Interviewer: The target is a RelE/StbE family mRNA interferase toxin from a type II toxin-antitoxin system of Rhodobacterales, with this sequence: MTELYSIRFKSSVKKDLRSIPKQDVLRILNALEHLAQDPRPINSKPLTGRDGWRIRVGQYRAIYTINEQEIIIEVVKIGHRKNVYG

The binder is a nanobody, numbered sequentially along its chain, and it starts as: EVQLVESGGGVVQPGGSLRLSCVASRIISSNSTMAWYRQTPGNQRDWLATIFILDLTGYADSVKGRFTVSRDNAKNTVYLQMNSLRPEDTALYYCRDQTHGYWGQGTLVTVSS

The predicted pose of the binder on its target:
Amino acid sequence: MTELYSIRFKSSVKKDLRSIPKQDVLRILNALEHLAQDPRPINSKPLTGRDGWRIRVGQYRAIYTINEQEIIIEVVKIGHRKNVYG
Amino acid sequence: EVQLVESGGGVVQPGGSLRLSCVASRIISSNSTMAWYRQTPGNQRDWLATIFILDLTGYADSVKGRFTVSRDNAKNTVYLQMNSLRPEDTALYYCRDQTHGYWGQGTLVTVSS
């Protein structure tokens, strides 16, 4: 039986989501839901030079970490591709 | 540690409606992400709907427009309103606390004449 990851959101992500149009927020959150079953989907890549991963959803990116020991994904930042890596 | 208890399942005719409830036994946070899944014998659990932080919602294509997830944080309860039910909606329905990984035991929905 495949274990499902828990998905947690860093508190600052609420602010990130408020700056994004609702239709795009819904697409992003739906993509994040699938991380529970597959923490490294084809539209994800590890970050260069630091811990974490990013998943691409249109013009937006979500930055997350994977804790394989605790089976936890934490979403740490969401934003437009031009701004999210800052 | 936290128990999730689903209820509201039953037998309903095609085209009918049911509302499922998922009650948490402890205050686990009004910010928890909660989801509904369903399972038929011999198959994996299929994701149906999730209610996220800020009460934003997402749905699988198979149920979009027919099912609605909502919550009442004062009651520690998440709901799944199911409309326009079809025989293929027959399944055991589970709620899950996506934030902490807890599952309920499920409630059976049968759609049949």

Where do they meet?

Designer: The site spans a target strand, Ser6 to Phe9, the preceding loop with Leu4 and Tyr5, and a helical surface from Lys14 to Glu33. The nanobody's CDR3 lies along the strand, while CDR2 faces the helices and Phe9. All structures and outcomes here are computed predictions, plausible but untested by experiment.

Interviewer: What happens with R96P, in CDR3?

Designer: The modelled interaction gets weaker. Binder Arg96 rests against target Leu4 and hydrogen-bonds to the backbone of Leu4 and Tyr5. Proline cannot donate such bonds and constrains the chain, which may be why this variant has no reliable placement. The parent sequence, meaning the best design so far, keeps arginine.

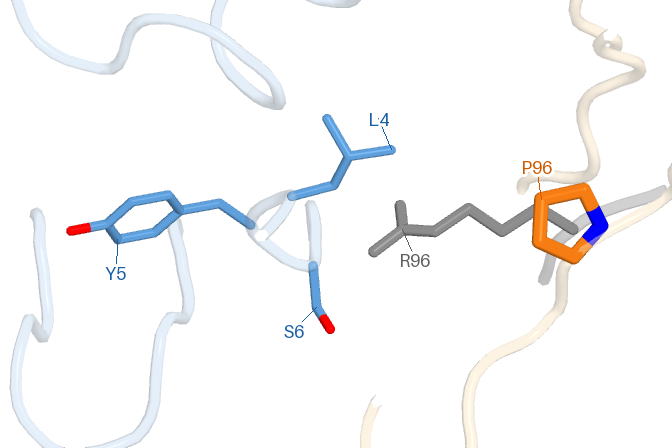
R96P is overlaid on the earlier pose near target Leu4, Tyr5 and Ser6, with the old side chain gray, the new one orange and target residues blue. Throughout, dashed lines are the polar contacts of just the one model drawn; the description keeps to bonds found in a majority of the models.

Interviewer: And Y59R, in CDR2?

Designer: The predicted interaction is essentially unchanged. Tyrosine and arginine both merely graze target Asn30, so there seems little to gain or lose. Tyr59 stays.

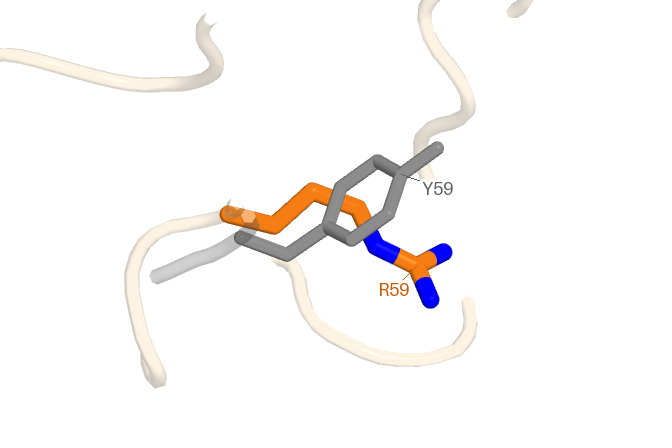
Y59R is shown with no target residue near enough to draw.

Interviewer: What about N31D, in CDR1?

Designer: It strengthens the modelled interaction and enters the parent sequence. Binder Asn31 hydrogen-bonds to target Lys14, whereas aspartate makes a salt bridge with it. The likely benefit is a complementary charge with almost no change in size.

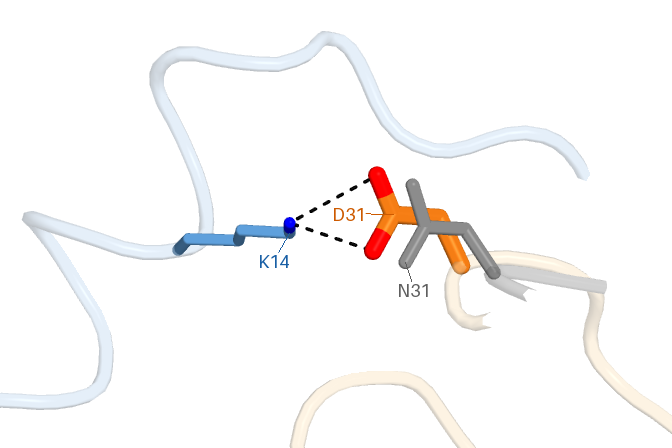
N31D is shown beside target Lys14.

Interviewer: How does F52I, in CDR2, fare?

Designer: The modelled interaction becomes much weaker, so Phe52 stays. Its ring lies against target Phe9, Leu29 and Glu33, and with isoleucine the pose is uncertain. Isoleucine is also hydrophobic, but it is smaller and branches next to the backbone, so it probably fits this space poorly.

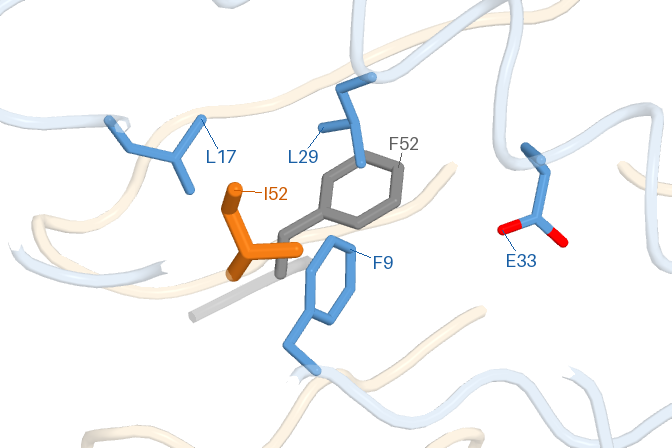
F52I is shown among target Phe9, Leu17, Leu29 and Glu33.

Interviewer: What does G101L do in CDR3?

Designer: It weakens the modelled interaction sharply and is dropped. The backbone of binder Gly101 hydrogen-bonds to target Ser6, while the leucine variant cannot be placed with confidence. A side chain may crowd the strand or disfavor a loop shape that glycine allows.

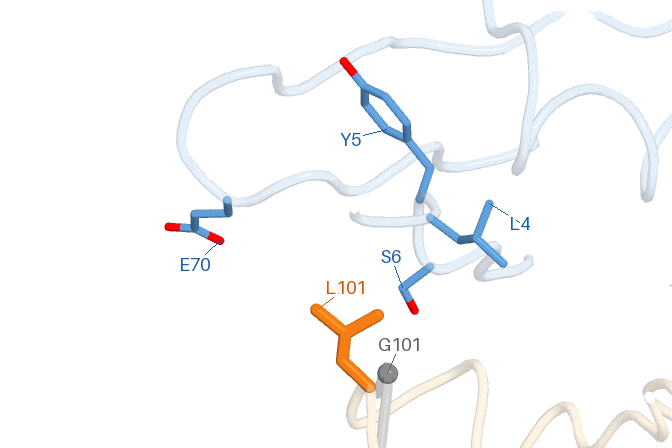
G101L is shown with target Leu4, Tyr5, Ser6 and Glu70.

Interviewer: And D31S+L54R, across CDR1 and CDR2?

Designer: Together they make the modelled interaction far weaker, and neither is kept. In the parent sequence, Asp31 pairs with target Lys14, and Leu54 lies against target Lys14 and Arg18. The variant has no dependable pose. Removing a negative charge and adding a positive one beside this basic patch looks unfavorable, but the two effects cannot be separated.

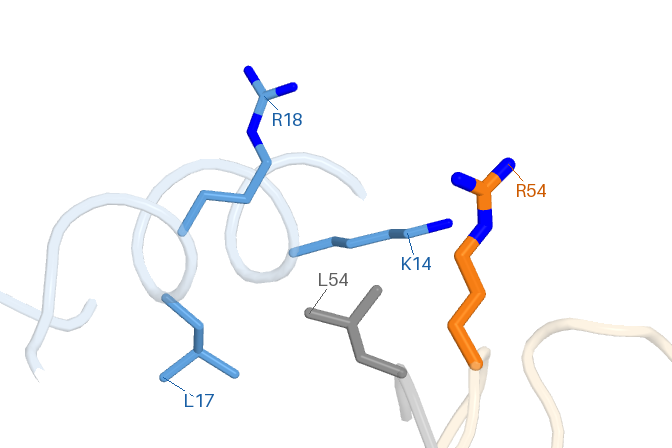
L54R is shown with target Lys14, Leu17 and Arg18.

Interviewer: What comes of S32D+I53P, in the same loops?

Designer: The modelled interaction gets stronger, and both replacements are carried forward. Binder position 32 makes no lasting target contact as either residue. Ile53 touches target Phe9 and Leu17, while proline touches Phe9 and Lys14. Proline might steady the loop, and aspartate might suit the target's positive charge, but neither can be credited alone.

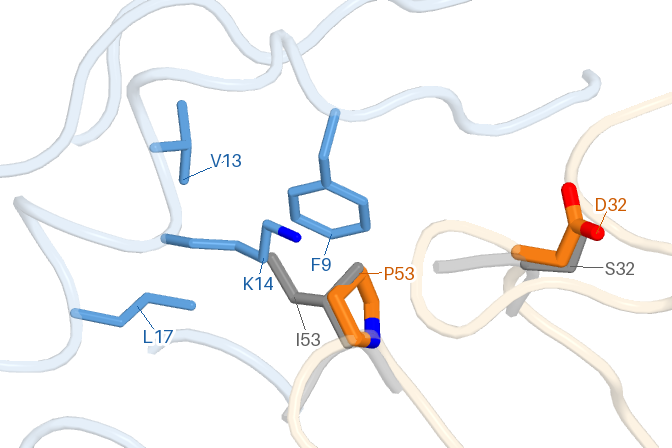
S32D+I53P is shown with target Phe9, Val13, Lys14 and Leu17.

Interviewer: How about L56F, in CDR2?

Designer: A stronger modelled interaction results, so Phe56 joins the parent sequence. Leucine contacts target Leu29, and phenylalanine reaches Leu17 and Val25 as well. The broader ring probably buries more of this hydrophobic helical surface.

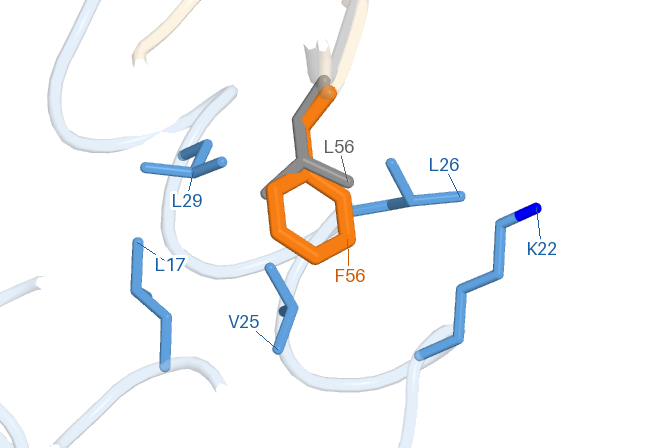
L56F is shown among target Leu17, Lys22, Val25, Leu26 and Leu29.

Interviewer: And L54D, in that loop?

Designer: The modelled interaction is much weaker, and Leu54 stays. Aspartate might seem a natural partner for target Lys14 and Arg18, yet it yields no trustworthy pose. Those side chains have long hydrocarbon stems, which leucine probably covers. A need for nonpolar contact would also fit the earlier variant containing L54R.

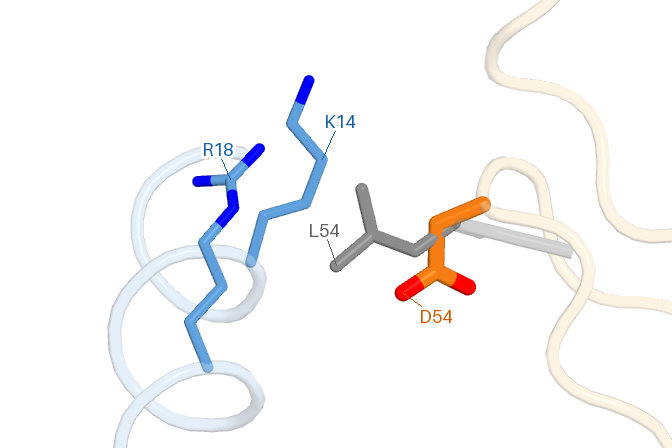
L54D is overlaid on the earlier pose beside target Lys14 and Arg18.

Interviewer: What does R96F do in CDR3?

Designer: It weakens the modelled interaction and is set aside. Phenylalanine still meets target Leu4 but loses arginine's hydrogen bonds to the Leu4 and Tyr5 backbone. New packing elsewhere, of binder Asp31 against target Lys14 and binder Gln98 against target Ile7, apparently does not compensate.

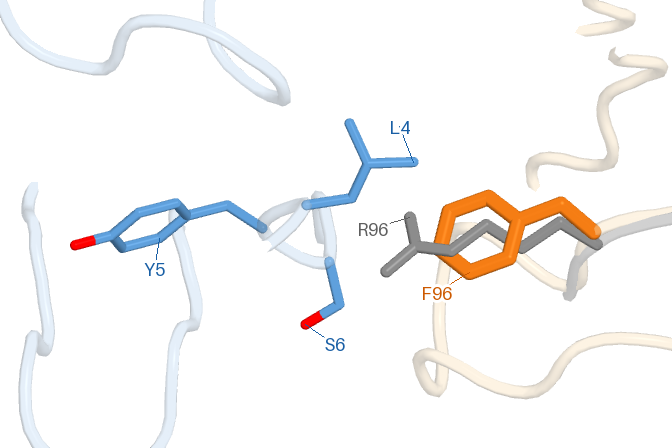
R96F is shown with target Leu4, Tyr5 and Ser6.

Interviewer: What about G101E?

Designer: The modelled interaction weakens greatly, so glycine remains. In this parent sequence, Gly101 only brushes target Ser6. Glutamate contacts target Ser6 and Ile72 and forms a salt bridge with Arg8, while binder Asp31 gains packing against target Lys14. However, the backbone hydrogen bond between binder Gln98 and target Ile7 disappears. That pairing may matter more than the added contacts.

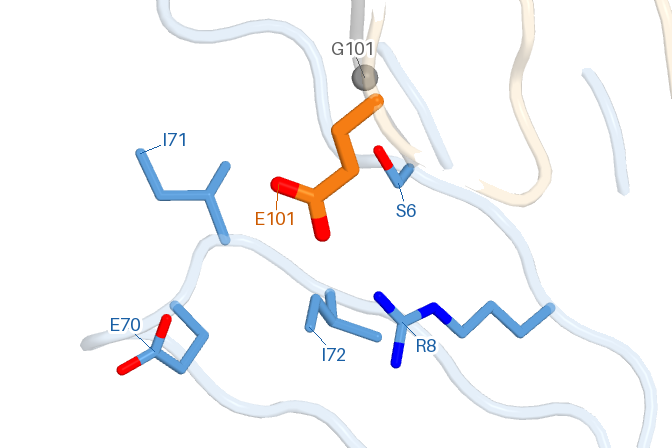
G101E is shown with target Ser6, Arg8, Glu70, Ile71 and Ile72.

Interviewer: How does T33F, in CDR1, turn out?

Designer: The predicted strength hardly moves, and Thr33 stays. Threonine skims target Phe9, whereas phenylalanine settles against Ile7 and Phe9. Meanwhile, binder Phe52 loses its contact with target Phe9 and gains one with Glu33, so the new ring may simply displace existing packing.

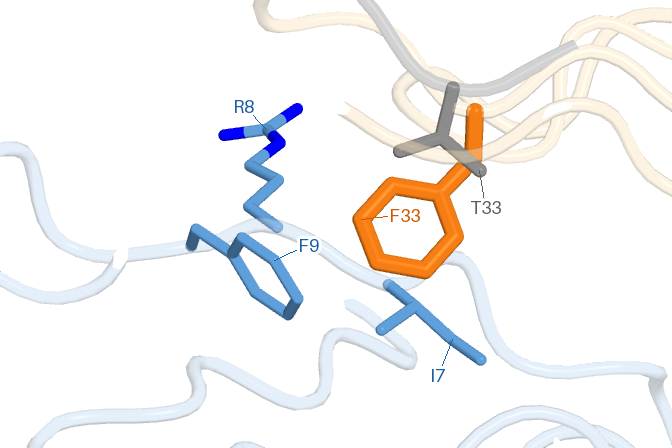
T33F is shown beside target Ile7, Arg8 and Phe9.

Interviewer: And G58I, in CDR2?

Designer: This makes the modelled interaction stronger and is carried forward. Glycine has no persistent target contact, but isoleucine reaches target Leu29, Asn30 and Glu33. It appears to fill unused space along the helix.

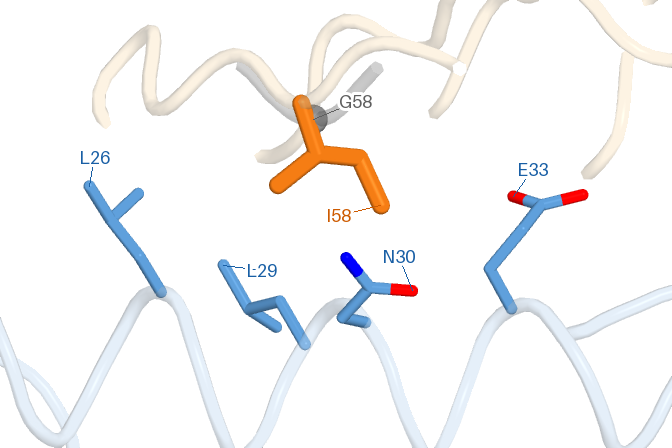
G58I is shown with target Leu26, Leu29, Asn30 and Glu33.

Interviewer: What happens with R96Y?

Designer: The modelled interaction stays about level, and the parent sequence keeps Arg96. Like phenylalanine, tyrosine retains contact with target Leu4 without the backbone hydrogen bonds, and binder Gln98 gains packing against target Ile7. The contacts do not explain why tyrosine is tolerated, and the two rings are compared with different parent sequences.

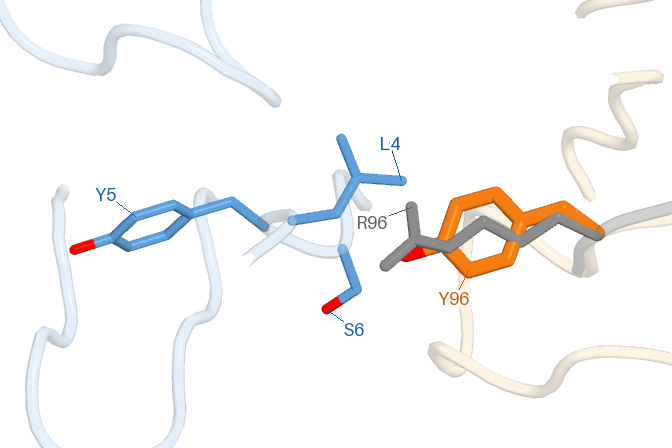
R96Y is shown with target Leu4, Tyr5 and Ser6.

Interviewer: How about F52L+T99G, across CDR2 and CDR3?

Designer: There is no clear change in the modelled interaction, and neither is adopted. Leucine keeps phenylalanine's contacts with target Phe9 and Leu29, although binder Ile58 loses touch with target Asn30. Binder position 99 bonds to target Arg8 through its backbone, which glycine preserves. Leucine branches farther out than isoleucine, so it may imitate the ring better.

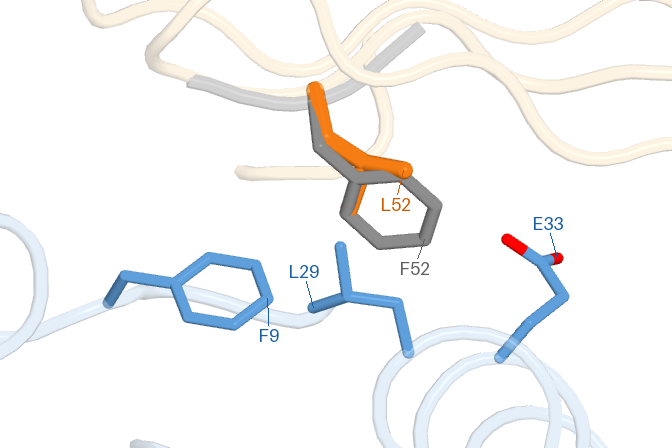
F52L is shown among target Phe9, Leu29 and Glu33.

Interviewer: And G101T?

Designer: The modelled interaction comes out far weaker, so Gly101 stays. Threonine turns a glancing contact with target Ser6 into a hydrogen bond, and binder Phe56 gains contact with target Lys22. Those gains do not explain the result. Since leucine and glutamate also fare badly, the loop probably needs glycine's small size or backbone freedom.

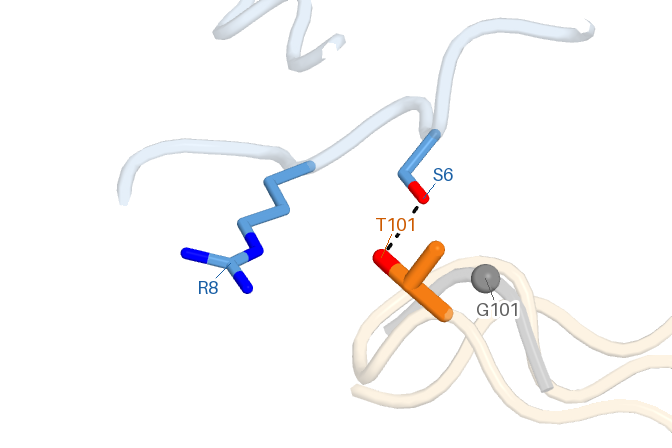
G101T is shown beside target Ser6 and Arg8.

Interviewer: Which design is best overall?

Designer: The one carrying N31D+S32D+I53P+L56F+G58I. Its modelled interaction is much stronger than the starting design's, and its interface is predicted with confidence. Its sequence is: EVQLVESGGGVVQPGGSLRLSCVASRIISSDDTMAWYRQTPGNQRDWLATIFPLDFTIYADSVKGRFTVSRDNAKNTVYLQMNSLRPEDTALYYCRDQTHGYWGQGTLVTVSS

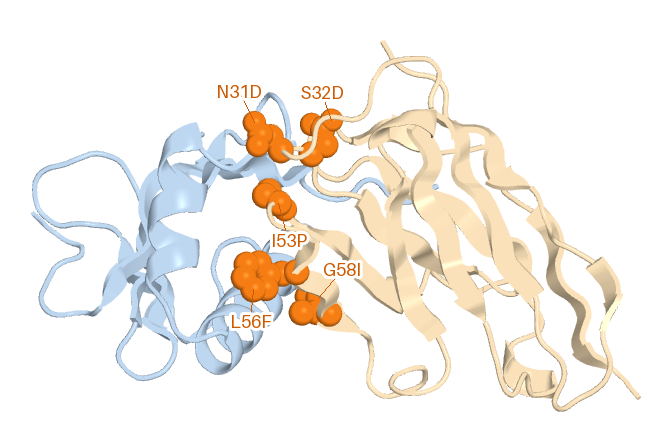
The whole final complex has the target in pale blue and the binder in pale orange, with side chains that differ from the start as orange spheres.

Interviewer: So what does this target want from a binder?

Designer: The predictions favor a hydrophobic CDR2 over target Phe9 and the helices. That means a ring, or possibly leucine, at binder position 52, a broad ring at 56 and a nonpolar side chain such as isoleucine at 58. Around target Lys14, they favor binder Asp31 for charge pairing and Leu54 for packing, with Pro53 supported only together with Asp32.

Along the strand, they favor preserving the backbone bonds from binder Gln98 and Thr99 to target Ile7 and Arg8. Binder Arg96, for which tyrosine is tolerated, joins framework Tyr37 and Trp103 around target Leu4. Binder Trp47, Thr50 and Gln98 engage target Glu33.

They argue against replacing binder Gly101, putting a charge at 54, using isoleucine at 52, or using proline or phenylalanine at 96. Added contacts appear to help when they cover free surface and leave the existing packing and backbone pairing intact.